The surface this minibinder covers on an Actinomycetota hemoglobin is a patchwork of helices and loops. It offers acidic side chains, a few histidines, and nonpolar spots formed by leucine, alanine and proline. Nothing here is measured in a laboratory: structures and binding outcomes alike are computed.

Target sequence: MSDPTIYEFIGGGDTLRGLAEAHYRRCTTDPVLRQVFGTEPRPEHAVHLADWLGEVFGGPATYTEKHGGHEALLLHHAGKHITEDQRAAFVRAFAEAADEVGVPGDEHLRARLTSYLEWGTAIAKDVSQATPADISSTDPVPKWGWDEKDSPA

Starting binder, 70 residues in four helices: SEEYEVFKKRSPEDQKLIIEALELLAEYIAKTKGEEEARRKAGLVLNYAVYQDEEQLREVIEDLKRRLAQ

Each trial edits the incumbent, the best design so far.

Trial 1 makes p.Glu2Arg and p.Val60Phe. The binder's Glu2, in helix 1, rests against target Glu44, and Val60, in helix 4, against target Pro132. Provided both edits are present, the binder's hold is predicted to loosen. Arg2 forms a salt bridge with Glu44 but approaches target Arg42, while Phe60 touches target Thr131 and Pro132. Charge repulsion or the ring's bulk may outweigh the gains.

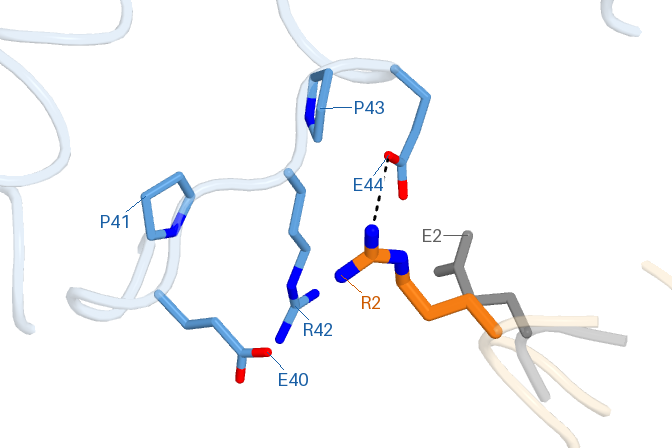
The p.Glu2Arg site, with the old binder laid onto the new pose, shows the old side chain in gray, the new in orange, and target residues including Arg42 and Glu44 in blue. These views use one predicted model apiece and draw its polar contacts as dashes; some don't hold up in repeat predictions, and the text doesn't count them.

Trial 2 combines p.Leu25Arg and p.Asn47Arg. Leu25, in helix 2, touches target Pro132, and Asn47, in helix 3, hydrogen-bonds to target His76. The bottom line is far poorer predicted binding. No reliable bound arrangement emerges, perhaps because long, charged arginine suits one or both close contacts badly.

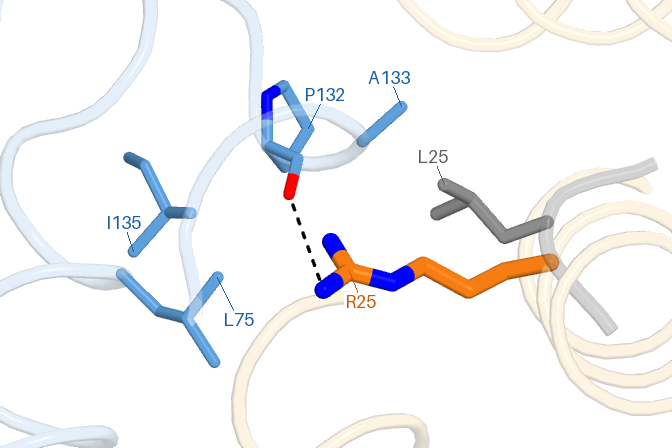
The p.Leu25Arg edit appears with target Leu75, Pro132, Ala133 and Ile135.

Trial 3 tries p.Arg40Lys and p.Val60Ile, changing a helix 3 salt bridge to target Glu71 and the valine against target Pro132. With these installed, the binder is expected to prove inferior. Ile60 still meets Pro132, but Lys40 finds no lasting partner. Lysine's shorter reach or isoleucine's extra size could be responsible.

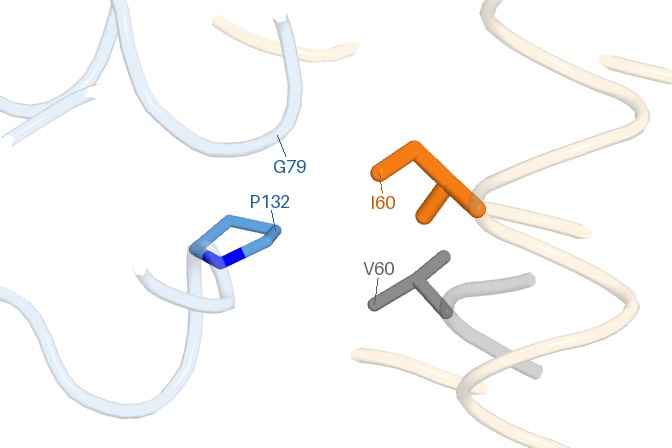
The p.Val60Ile edit is shown with target Gly79 and Pro132.

Trial 4, p.Glu59Asp, shortens a helix 4 side chain that hydrogen-bonds to target His81. Against the target, the modelled variant performs about on par with the incumbent, which stays. The bond disappears, suggesting that it contributes little.

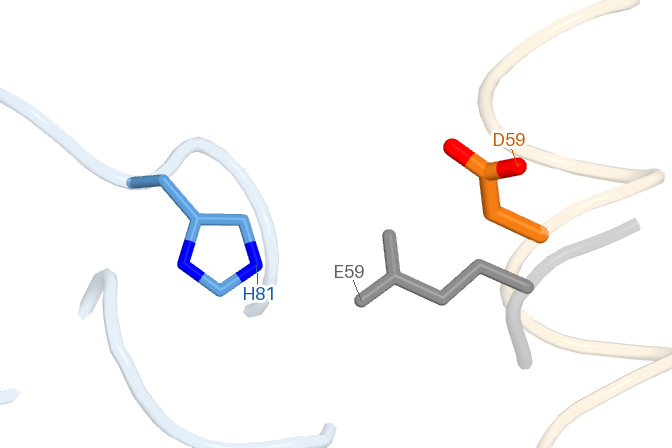
The p.Glu59Asp edit is drawn with target His81.

Trial 5 introduces p.Val60Ser and p.Asp63Ser in helix 4, where Val60 meets target Pro132 and Asp63 grazes target Thr131. Predicted affinity declines from the incumbent's. Neither serine keeps a stable contact, so they may be too small to cover this loop.

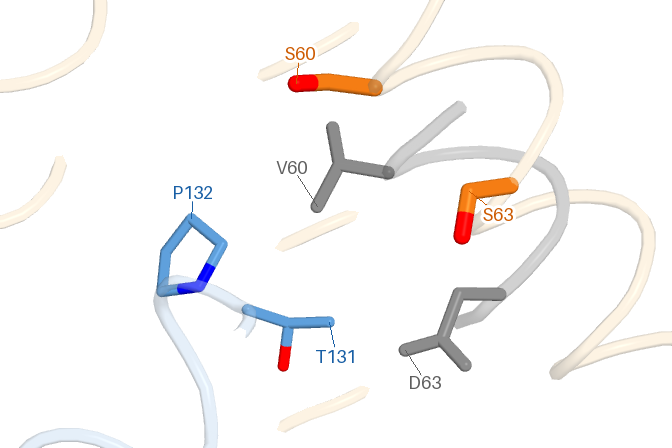
The p.Val60Ser and p.Asp63Ser edits appear with target Thr131 and Pro132.

Trial 6 makes p.Leu25Phe and p.Val60Thr, at two positions touching target Pro132. Provided both are present, the modelled hold tightens, and this becomes the incumbent. Both new residues retain the proline contact, while binder Asp63 settles against target Thr131 and binder Arg67 gains contacts with target Thr131 and Ala133. Aromatic rings often stack well on proline, and threonine preserves valine's branched shape, but either edit could deserve the credit.

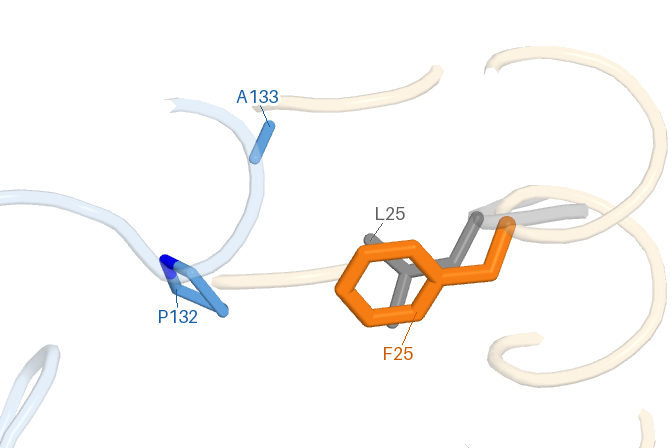
The p.Leu25Phe edit is shown with target Pro132 and Ala133.

Trial 7 pairs p.Tyr48Leu with p.Asp63Thr. Tyr48, in helix 3, spans target Leu75 and Pro132, and Asp63 now hydrogen-bonds to target Thr131. The bottom line is much poorer computed binding, with no dependable placement on the target. Leucine may fail to span the gap, or threonine may disrupt the hydrogen bond.

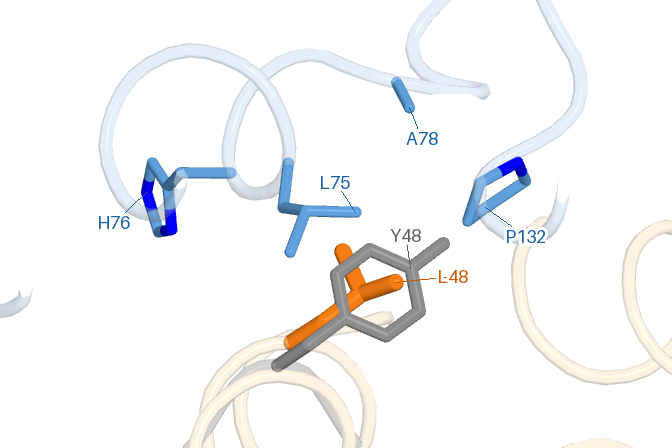
The p.Tyr48Leu edit is drawn with target Leu75, His76, Ala78 and Pro132.

Trial 8 applies p.Thr60Leu and p.Asp63Ala to the residues contacting target Pro132 and Thr131, respectively. With these installed, the binder is predicted to prove greatly inferior. Leu60 still touches the proline, but Ala63 loses Thr131. The missing hydrogen bond is a plausible cause, as is crowding by leucine.

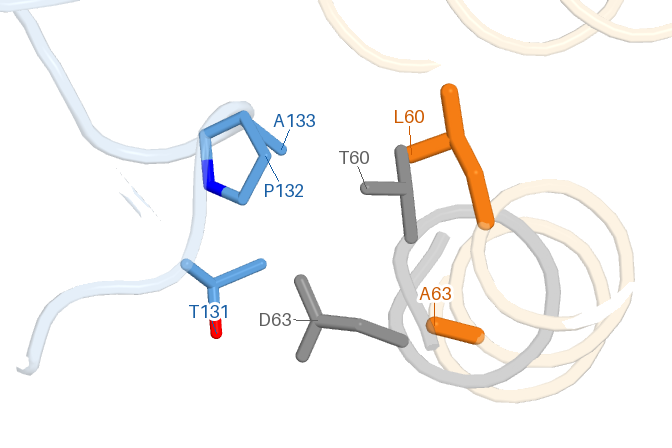
The p.Asp63Ala and p.Thr60Leu edits appear with target Thr131, Pro132 and Ala133.

Trial 9 makes p.Lys41Arg and p.Glu59Asn. Lys41, in helix 3, pairs with target Glu71 and hydrogen-bonds to the backbone of target Ile135; Glu59 bonds to target His81. The variant is predicted to perform roughly level with the incumbent and is not kept. Both hydrogen bonds vanish, but Arg41 preserves the salt bridge, which may be what matters more.

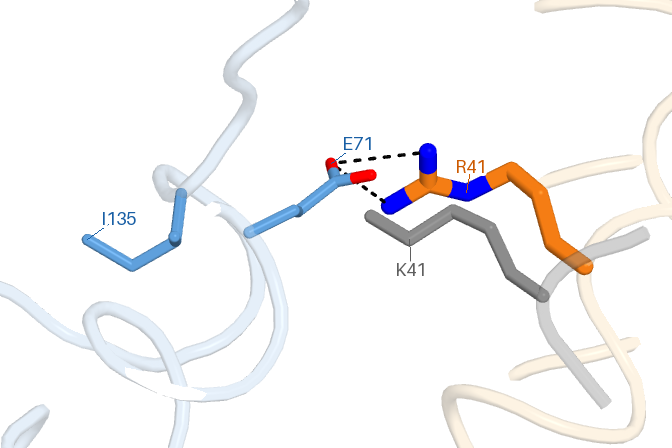
The p.Lys41Arg edit is shown with target Glu71 and Ile135.

Trial 10 combines p.Lys16Glu, at a helix 2 position without a regular target partner, and p.Lys41Met, at the lysine engaging target Glu71 and Ile135. Computed affinity falls below the incumbent's. Glu16 stays unengaged, and Met41 merely leans on Glu71. Losing the salt bridge probably hurts, though the binder's more negative charge could also count.

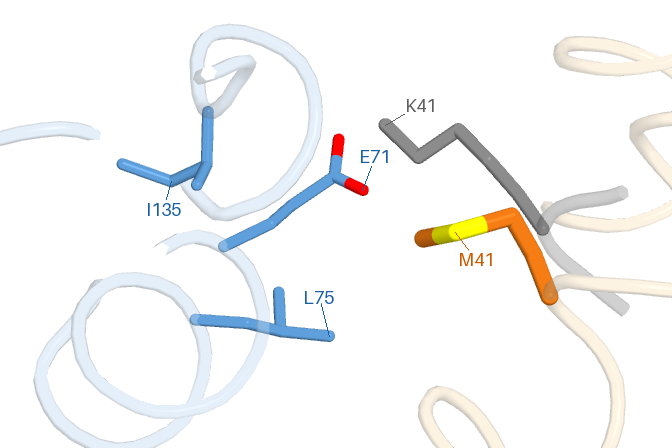
The p.Lys41Met edit is drawn with target Glu71, Leu75 and Ile135.

Trial 11 brings p.Arg40Ala and p.Tyr51Phe to helix 3. Arg40 pairs with target Glu71, while Tyr51 touches target Arg42 and hydrogen-bonds to target Glu44. Provided both edits are present, the hold is expected to tighten, and both carry forward. Ala40 gives up its salt bridge, leaving Glu71 to binder Lys41. Phe51 nestles among target Arg42, Glu44, His48 and His76, with a backbone hydrogen bond to Arg42. Removing the hydroxyl may let the ring sit better, although neither edit is tested alone.

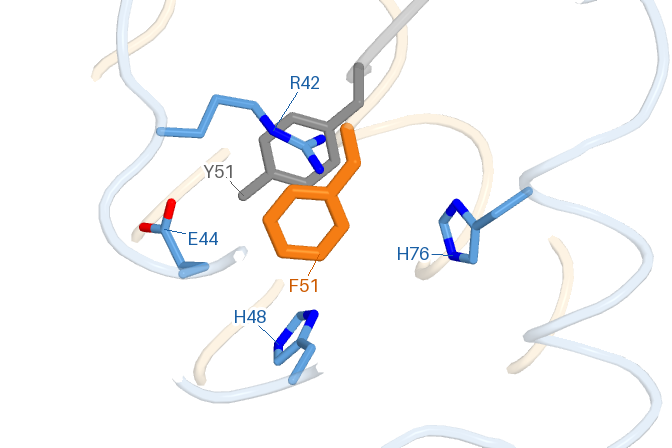
The p.Tyr51Phe edit appears with target Arg42, Glu44, His48 and His76.

Trial 12 tries p.Gln15Arg and p.Arg67Glu. Gln15, in helix 2, has no stable target contact; Arg67, in helix 4, engages target Thr131 and Ala133 and forms a salt bridge with target Asp134. The bottom line is sharply poorer predicted binding. Arg15 remains unpartnered, Glu67 faces Asp134, and binder Asp63 loses Thr131. Turning attraction into repulsion likely unsettles the grip on this patch.

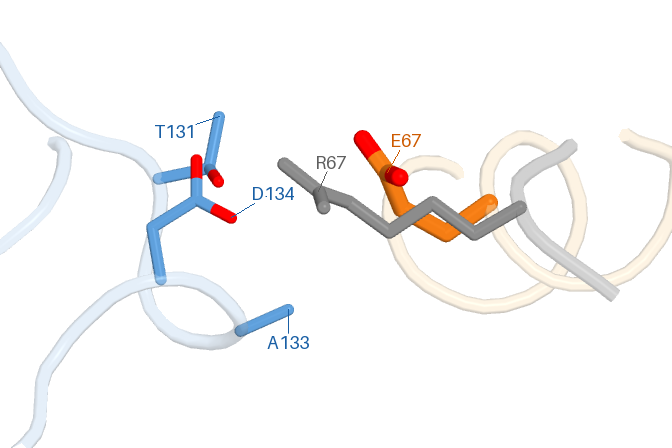
The p.Arg67Glu edit is shown with target Thr131, Ala133 and Asp134.

Trial 13 makes p.Gln56Tyr and p.Asp63His in helix 4. Gln56 brushes target Lys80, and Asp63 bonds to target Thr131. With these installed, the binder is predicted to prove about equivalent, so the incumbent stays. Tyr56 lies against Lys80, and His63 touches Thr131 without the hydrogen bond. New contacts, including a salt bridge from binder Asp53 to target Arg42, may compensate.

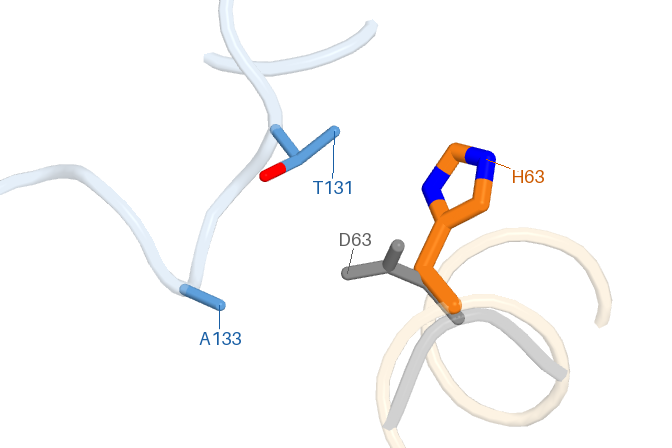
The p.Asp63His edit is drawn with target Thr131 and Ala133.

Trial 14 pairs p.Lys33Pro with p.Phe51Tyr. Lys33, in helix 2, skims target Ser136, while Phe51 sits among target Arg42, Glu44, His48 and His76. Against the target, the modelled variant performs far worse than the incumbent. Pro33 makes no lasting contact, and Tyr51 loses Glu44 and the backbone hydrogen bond. Earlier incumbents tolerate this tyrosine, so helix disruption by proline may explain much of the drop.

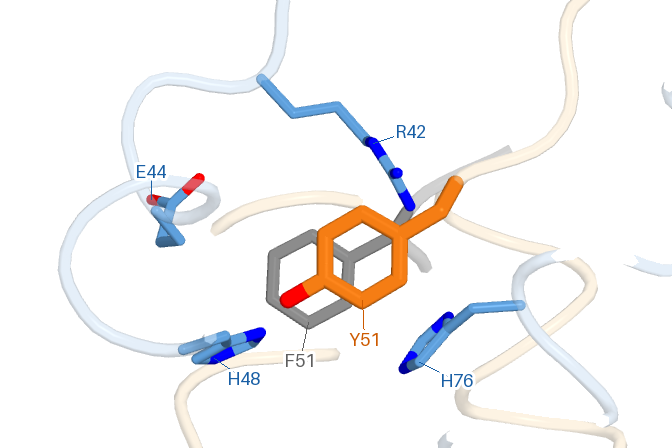
The p.Phe51Tyr edit appears with target Arg42, Glu44, His48 and His76.

Trial 15 makes only p.Asp63Tyr, replacing the aspartate bonded to target Thr131. Predicted affinity declines steeply from the incumbent's, and no trustworthy bound arrangement results. Since histidine is tolerated in trial 13 without that bond, tyrosine's greater size seems the likelier problem.

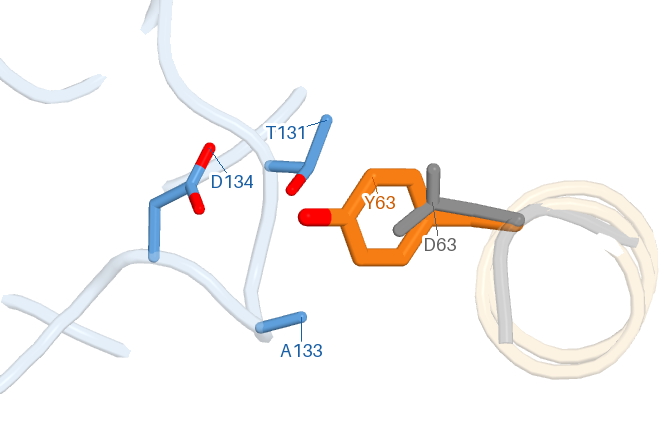
The p.Asp63Tyr variant is laid onto the earlier design's pose, with target Thr131, Ala133 and Asp134.

Trial 16, p.Ala21Leu, enlarges a helix 2 residue with no consistent target contact. Provided it is present, the hold is predicted to tighten, giving a new incumbent. Leu21 also stays off the target, but binder Gln52 and Gln56 gain hydrogen bonds to target Lys80, and binder Thr60 again meets target Pro132. The edited residue's contacts do not explain this; better packing within the binder is one possibility.

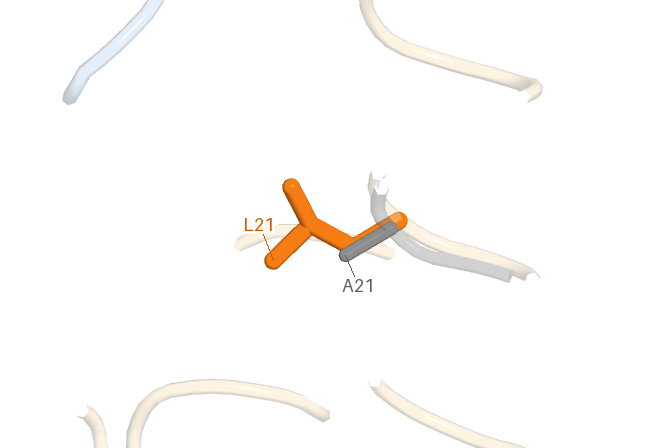
The p.Ala21Leu edit is shown with no target residue near enough to draw.

The best design overall carries p.Ala21Leu, p.Leu25Phe, p.Arg40Ala, p.Tyr51Phe and p.Val60Thr. Its interface is modelled with confidence, and it is predicted to bind far better than the start.

Final sequence: SEEYEVFKKRSPEDQKLIIELLELFAEYIAKTKGEEEARAKAGLVLNYAVFQDEEQLRETIEDLKRRLAQ

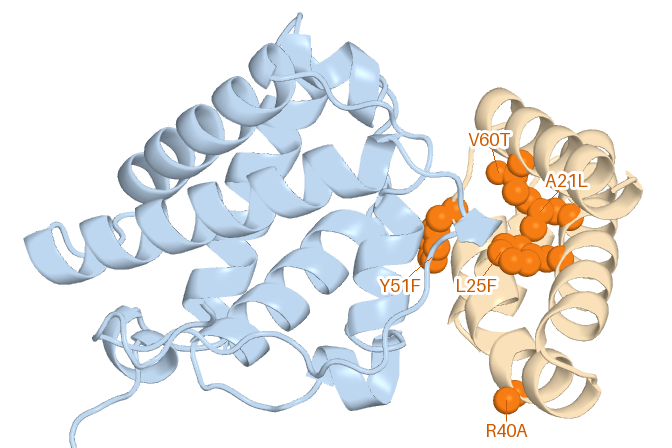
The whole final complex shows the target in pale blue and the binder in pale orange, with side chains that differ from the start as orange spheres.

The predictions favor a binder that surrounds target Pro132 and Ala133 with aromatic rings at positions 25, 28 and 48, plus a compact, branched residue such as threonine at 60. Along binder helix 3, they favor a positive charge at 41 for target Glu71, nonpolar Leu44 against target Ala72 and Leu75, Asn47 bonding to target His76, and phenylalanine at 51 beside target His48 and His76. On helix 4, Asp63 and Arg67 hold target Thr131, and the arginine also pairs with target Asp134. Leucine at 21 appears to help indirectly, while the salt bridge from 40 and the hydrogen bond from 59 look dispensable.

The clearest thing to avoid is tyrosine at binder position 63. With less certainty, because the edits come in pairs, the predictions also discourage an acid at 67, a neutral residue at 41, arginine at 25 or 47, losing the ring at 48, enlarging or shrinking the side chain at 60, and proline in helix 2.